# Tuning a nanobody against a Vibrio winged helix protein

An aspartate juts from a helix beside an exposed strand edge on the target, a winged helix domain-containing protein from an unclassified Vibrio. The nanobody's CDR3 pairs with that strand, while CDR2 and the framework rest against nearby helices.

Target sequence: DIVAPEPLWNAEEVCNHLASQGEIYKVSGLKALYHEVEANVAYINGEVIRVDENDSALLTSLCNEPVITSEQTVSPSGIALITDLVNKGYWFIEE

Starting nanobody: QVQLVESGGGLVQAGGSLRLSCAASGSTISNNIMGWYRQAPGKERELVAAIMRRGFVKYADSVKGRFTISRDNAKNTVYLQMNSLKPEDTAVYYCNFVKVESSPGYFEYYDYWGKGTPVTVSS

Co-folded model of the target and the binder:
Amino acid sequence: DIVAPEPLWNAEEVCNHLASQGEIYKVSGLKALYHEVEANVAYINGEVIRVDENDSALLTSLCNEPVITSEQTVSPSGIALITDLVNKGYWFIEE
Amino acid sequence: QVQLVESGGGLVQAGGSLRLSCAASGSTISNNIMGWYRQAPGKERELVAAIMRRGFVKYADSVKGRFTISRDNAKNTVYLQMNSLKPEDTAVYYCNFVKVESSPGYFEYYDYWGKGTPVTVSS
């Protein structure tokens, strides 16, 4: 089930969580499909997500891995995307 | 097309101050994420400061207490006030603008970068 967090996370909290080696988990069964030709496009829970080409690796990780960590270079736009995904309930942060 | 023009860099003595400006055109900066990054020779580009959509700010640990990011929506400009400068702050400073577009079923997240303004802090 997809449930938005209450209260919503802000980008600073997400950034700090990742910086402290925290993990962010994809909700079980959520569909995330990247575009095989355009590496900066994905379909996440039926929504089209287009990112800066510098964030293509993040998008690939969102589709292929069950967890996001700080191991990737996370741009300012990448943090904005991750924050929005958490607030939509597609990914979650454990307490 | 978003264009970002940095200014205010230069040579300054350790302990001194500089104020960097980044004027944006082609989009308004209100409710968007803006930030400053820097790259020293031989090092990777790193975050210095960012101001988030709802006014939250993030600073690199190395600059907390010395640098302040701010924006002036009327001038479509973001600033970085750099106080108590150290030689370790020597780098090219780049302005960043995150454009987030959202409509039903479609979302875009783009970065725009300036060309950079060099800052040298001498002993």
């Amino acid at each position: 089930d997809i449930v938005a967090p209450e209260p919503l996370w802000n980008a600073e909290e997400v950034c700090n969580h990742l910086a402290s080696q925290g993990e962010i988990y994809k909700v079980s069964g959520l569909k995330a499909l990247y575009h095989e030709v355009e590496a900066n496009v994905a379909y996440i829970n039926g929504e089209v997500i287009r990112v800066d080409e510098n964030d293509s690796a993040l998008l690939t990780s969102l589709c292929n891995e069950p967890v996001i960590t700080s191991e990737q270079t996370v741009s300012p736009s990448g943090i904005a995307l991750i924050t929005d995904l958490v607030n939509k309930g597609y990914w979650f942060i454990e307490e | 097309q978003v264009q970002l023009v940095e200014s205010g860099g230069g040579l300054v003595q350790a302990g001194g101050s500089l104020r960097l400006s980044c004027a944006a055109s082609g989009s308004t900066i209100s409710n968007n994420i803006m930030g400053w990054y820097r790259q020293a020779p031989g090092k990777e580009r790193e975050l210095v400061a960012a101001i988030m959509r709802r006014g939250f700010v993030k600073y690199a640990d190395s600059v907390k207490g010395r640098f302040t990011i701010s924006r002036d929506n009327a001038k479509n400009t973001v600033y970085l006030q750099m106080n108590s400068l150290k030689p370790e702050d020597t780098a090219v400073y780049y302005c960043n603008f995150v454009k987030v577009e959202s409509s039903p079923g479609y979302f875009e997240y783009y970065d725009y970068w300036g060309k950079g303004t060099p800052v040298t802090v001498s002993s």

Every structure and change in binding here comes from computation, not experiment. Numbering is sequential along each chain and follows no antibody scheme. All substitutions are in the binder, and each variant is compared with the baseline, the best design so far.

## 1. Position 56

The substitution is F to I at position 56, a CDR2 residue lying against target N10. It is predicted to destabilize the complex severely. No reliable pose emerges, so any need for a flat ring here is only a guess.

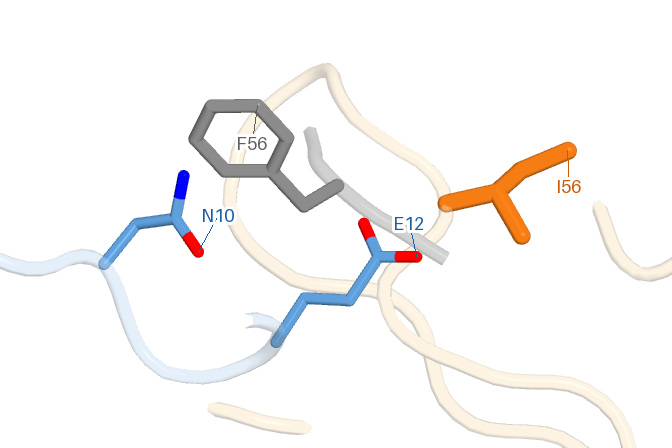
F to I at position 56, overlaid on the earlier pose near target N10 and E12, with the old side chain gray, the new orange and target residues blue. Each close-up shows one of several predicted models, with close polar atoms joined by dashes; the discussion ignores those that don't recur across predictions.

## 2. Position 111

Binder D111 in CDR3 hydrogen-bonds to target S75 and S77 but sits near the target's acidic D52 and D55. With D to I at position 111, the score is essentially unchanged. Isoleucine touches target D52, and relief from charge repulsion may offset the lost hydrogen bonds.

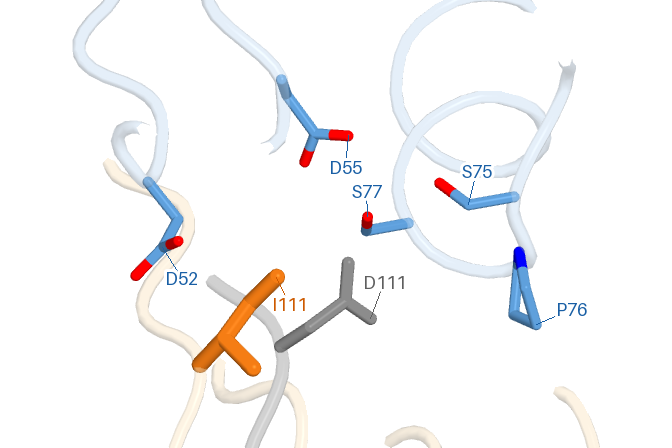
D to I at position 111, with target D52, D55, S75 and S77.

## 3. Position 102

S to R at position 102 replaces a CDR3 serine that has no lasting target contact. The variant is superior by the score and becomes the baseline. Arginine forms a salt bridge with the target's helix aspartate, D84, while binder R53 gives up its own. Position 102 may offer a better approach, and binder D111 no longer crowding target D52 could also help.

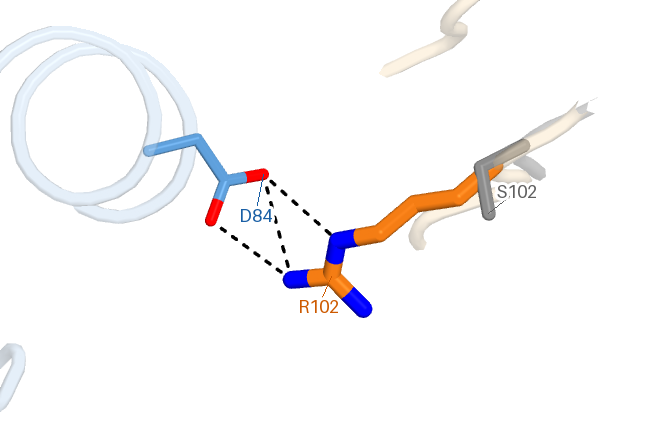
S to R at position 102, with target D84.

## 4. Position 111

D to N at position 111 neutralizes a residue still bonded to target S75 and S77 and close to D55. This is predicted to stabilize the complex and is carried forward. Asparagine hydrogen-bonds to target D52 and S77 and touches N54, while binder L47, A50 and M52 settle against target P76. The amide probably suits this acidic patch because it sheds the charge and can donate hydrogen bonds.

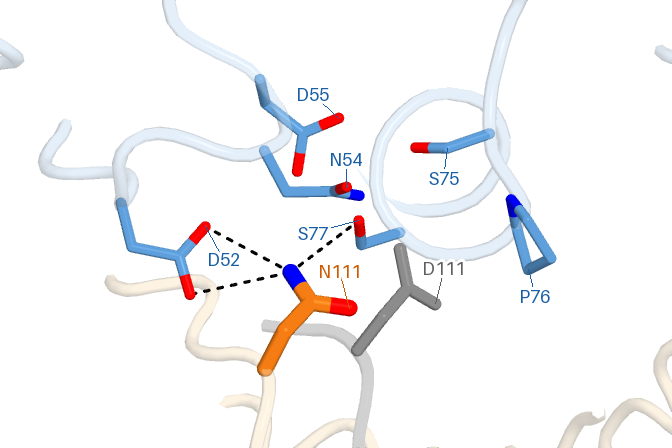
D to N at position 111, with target D52, N54, D55 and S77.

## 5. Positions 56 and 109

This variant combines F to M at position 56 with Y to W at position 109. The phenylalanine touches target A11, E12 and C15, while the CDR3 tyrosine lies against target V51, A80 and L81 and hydrogen-bonds to D84.

The pair is far inferior by the score. Methionine loses target A11, and tryptophan gains target I49 but loses A80 and the D84 bond. Either substitution could be responsible.

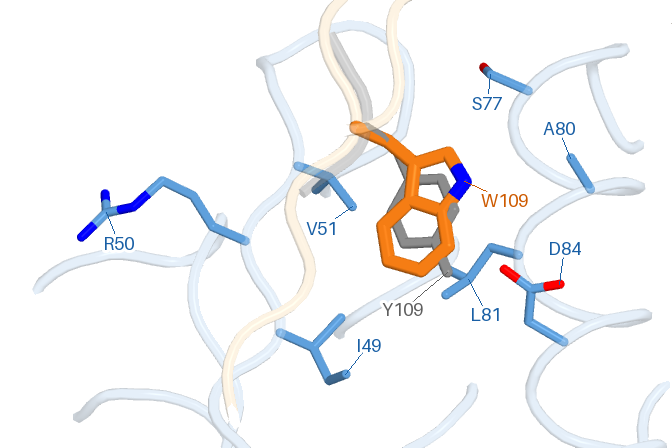
Y to W at position 109, with target I49, V51, L81 and D84.

## 6. Position 106

Y to L at position 106 replaces a CDR3 ring that touches target V48 and hydrogen-bonds to R50. Predicted stability holds level, and the baseline stays. Leucine rests against both residues, suggesting that the hydrogen bond is dispensable.

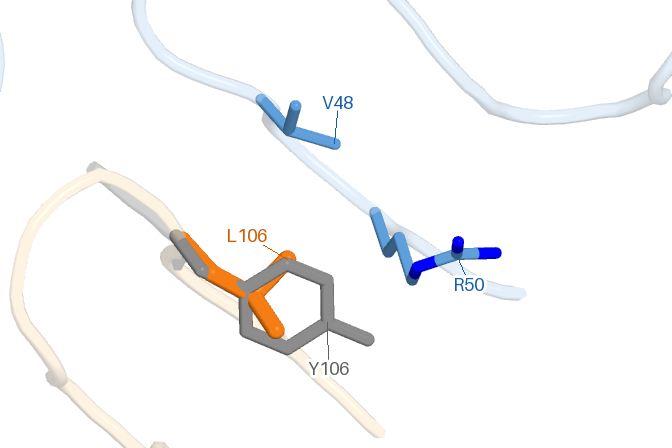
Y to L at position 106, with target V48 and R50.

## 7. Position 109

Y to F at position 109 removes the hydroxyl that bonds to target D84. The substitution is predicted to destabilize the complex. Backbone pairing and contacts with target A80 and L81 survive, but the D84 bond and V51 contact disappear. The hydroxyl likely both engages the aspartate and positions the ring.

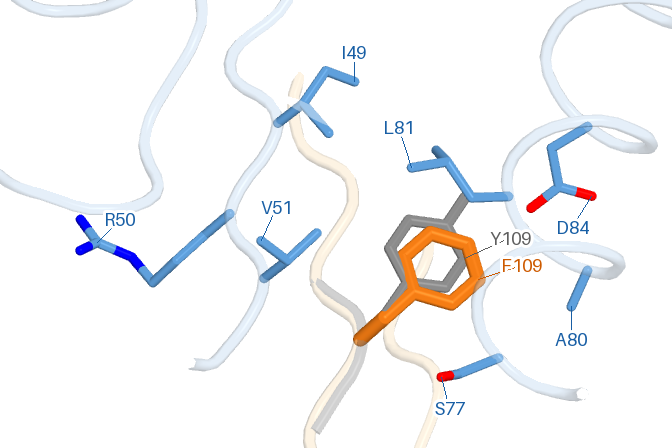
Y to F at position 109, with target V51, A80, L81 and D84.

## 8. Positions 56 and 107

F to Y at position 56 accompanies F to L at position 107. The former site touches target A11, E12 and C15. The latter, in CDR3, touches target I49 and K88 and pairs its backbone with V48 and R50.

By the score, this variant is inferior. Leucine keeps those contacts, but tyrosine loses target A11 and binder Y109 loses target V51. Position 56 is a plausible cause, though it is not isolated.

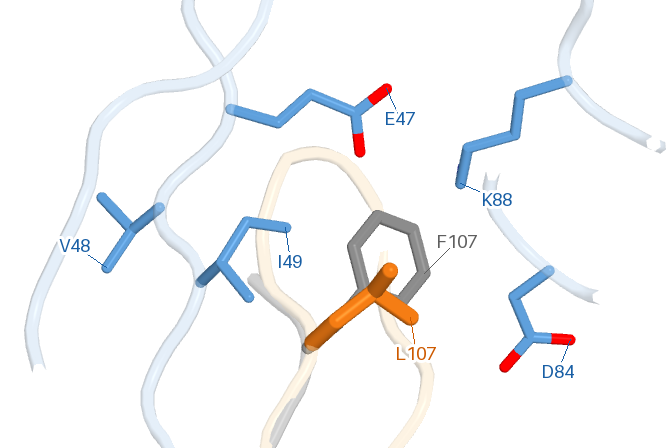
F to L at position 107, with target I49 and K88.

## 9. Positions 52 and 53

CDR2 receives M to F at position 52 and R to D at position 53. The methionine touches target P76 and I79, while the arginine now has no steady target partner.

Together they are predicted to stabilize the complex, and both enter the baseline. Phenylalanine adds target A11, aspartate makes no lasting contact, and binder R102 now also packs against target D84. The ring may fill the space better, or removing a positive charge may help binder R102 settle, but the effects cannot be separated.

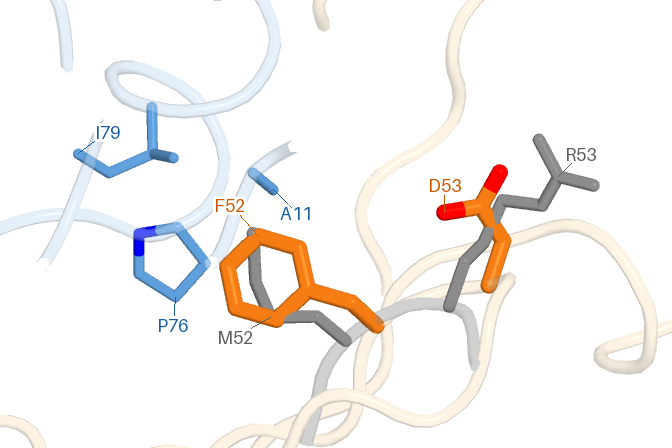
M to F at position 52 and R to D at position 53, with target A11, P76 and I79.

## 10. Position 107

F to S at position 107 removes the ring lying on target I49 and K88. The score hardly moves. Serine loses both contacts but retains the backbone bonds, which may matter more here, and binder Y109 picks up target I49.

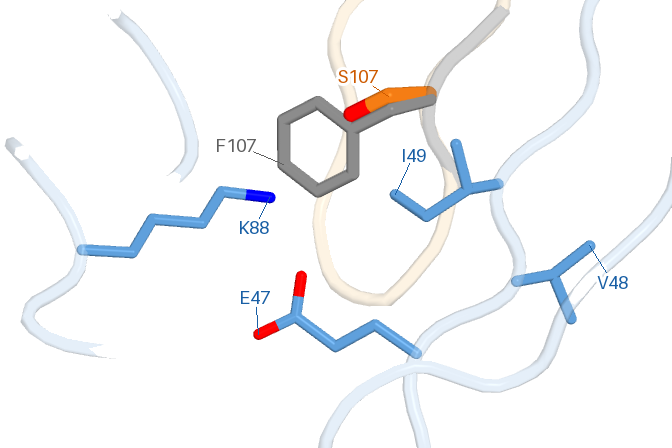
F to S at position 107, with target V48, I49 and K88.

## 11. Position 107

F to Y at position 107 adds a hydroxyl to that same ring beside target I49 and K88. Predicted stability is about the same, so phenylalanine stays. Tyrosine gains a hydrogen bond to target K88, perhaps worth little in competition with water.

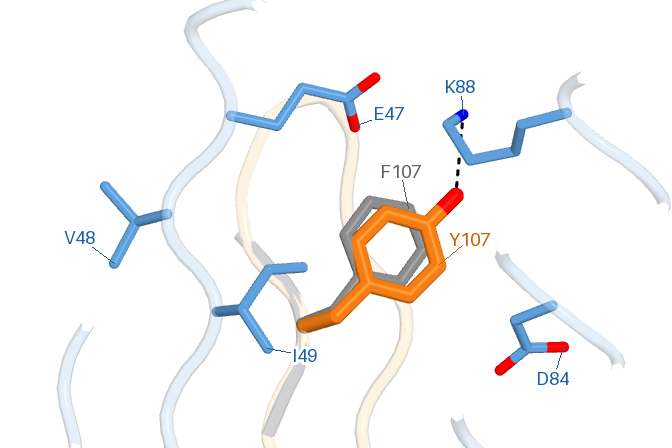
F to Y at position 107, with target I49 and K88.

## 12. Position 109

Y to L at position 109 exchanges the ring contacting target V51, A80, L81 and D84 for a shorter, branched chain. The result is inferior by the score. Leucine gains target S77 but loses A80, the D84 bond and the backbone bond to D52. This again suggests that tyrosine's reach and hydroxyl matter.

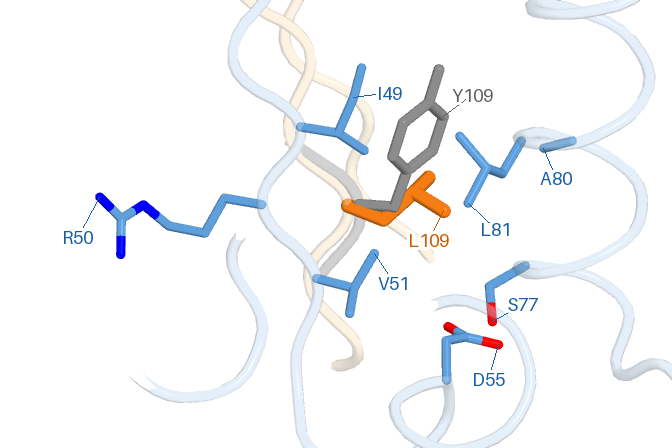
Y to L at position 109, with target V51, S77, A80 and L81.

## 13. Position 110

Y to L at position 110 alters a CDR3 residue resting on target D52. The variant scores about level with the baseline and is not adopted. Leucine keeps the contact, so a ring seems unnecessary, although binder Y109 loses its backbone bond to target D52.

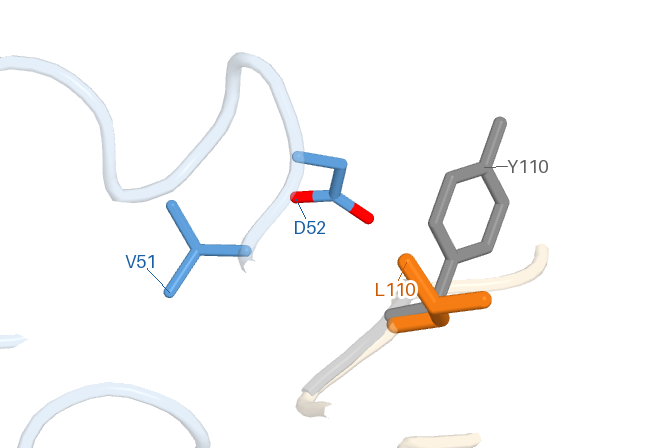
Y to L at position 110, with target V51 and D52.

## 14. Position 108

Binder E108 leans on target R50 in the middle of the paired strand. E to P at position 108 is predicted to destabilize the complex. Proline only grazes that arginine, and its rigid backbone may suit the strand poorly, despite new contacts made by its neighbors.

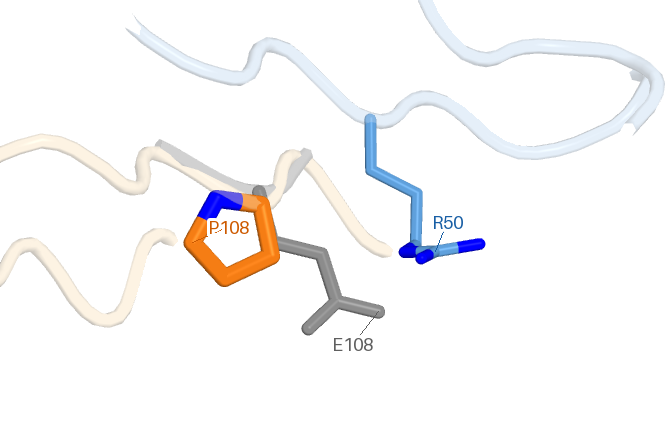
E to P at position 108, with target R50.

## 15. Position 111

N to Q at position 111 lengthens the side chain that bonds to target D52 and S77 and touches N54. This variant is far inferior by the score. Glutamine bonds to target D55 and S77 but loses N54 and the side-chain bond to D52. Binder R102 and Y110 also lose packing, so the extra length probably disturbs the loop's fit.

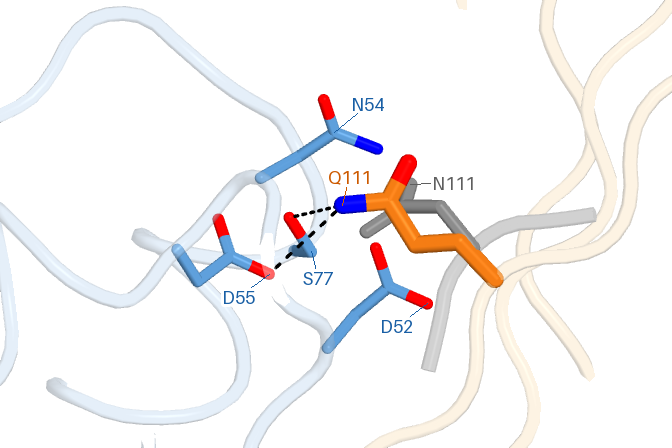
N to Q at position 111, with target D52, N54, D55 and S77.

## 16. Position 98

V to I at position 98 enlarges a CDR3 residue touching target S77. No appreciable change in stability is predicted, and valine stays. Isoleucine also reaches target P76, apparently to little benefit.

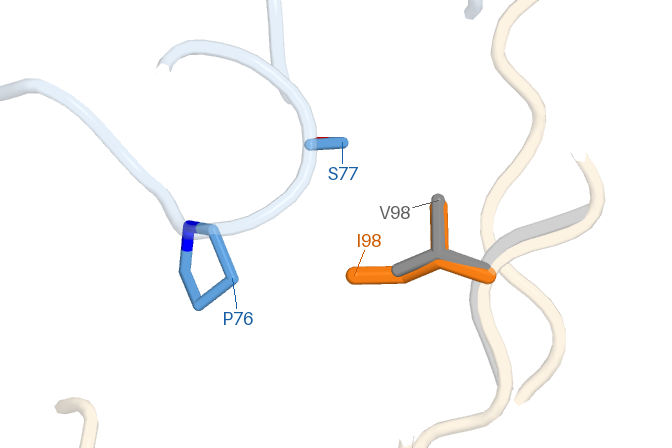
V to I at position 98, with target P76 and S77.

## 17. Positions 52 and 107

F to Y at position 52 is paired with F to N at position 107. The first ring touches target A11, P76 and I79, and the second target I49 and K88.

The score is effectively unchanged, so the baseline stands. Tyrosine preserves its site's contacts, asparagine keeps only the backbone pairing, and binder K58 loses target C15. This is consistent with a tolerant position 107.

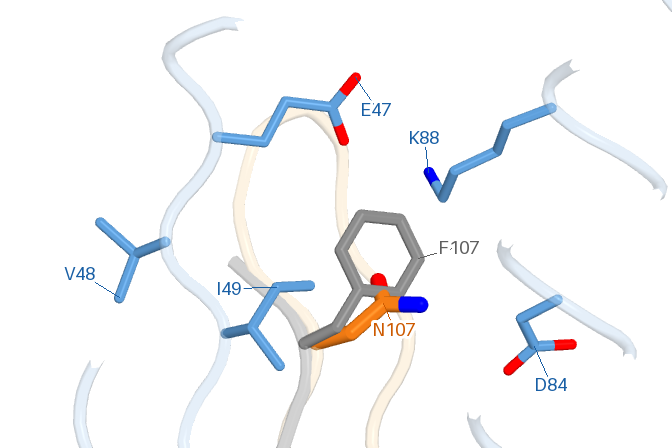
F to N at position 107, with target V48, I49 and K88.

## The resulting design

Variant 9 is the best overall and is far superior to the start by the score. It carries M to F at position 52, R to D at position 53, S to R at position 102 and D to N at position 111. Its interface is predicted with confidence.

Final sequence: QVQLVESGGGLVQAGGSLRLSCAASGSTISNNIMGWYRQAPGKERELVAAIFDRGFVKYADSVKGRFTISRDNAKNTVYLQMNSLKPEDTAVYYCNFVKVERSPGYFEYYNYWGKGTPVTVSS

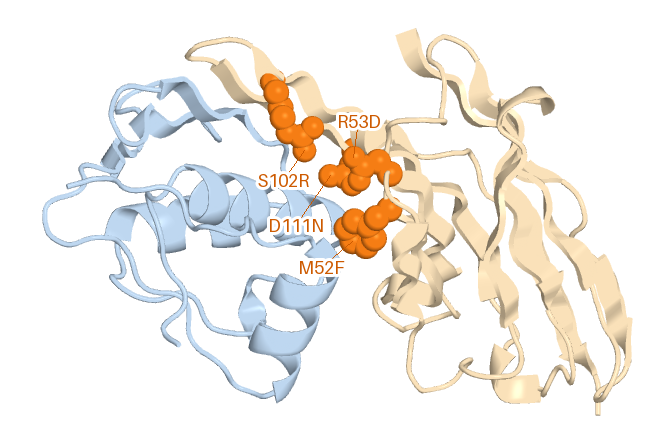
The final complex, with the target pale blue, the binder pale orange and changed side chains as orange spheres.

## What this target wants

The predictions favor a CDR3 strand in which binder positions 105, 107 and 109 pair with the backbone of target V48, R50 and D52. Tyrosine is preferred at 109 and arginine at 102, both engaging target D84. At 111, the short, neutral amide of asparagine best suits the acidic patch around target D52.

In CDR2, the models favor phenylalanine at 56 against target A11, E12 and C15. They also favor an aromatic ring at 52 over target P76 and I79, although its benefit appears only in combination with aspartate at 53.

Binder positions 98, 106, 107 and 110 tolerate the single substitutions tried, without predicted gain. The predictions argue against isoleucine at 56, proline at 108, losing the hydroxyl at 109, and either a negative charge or the longer glutamine at 111.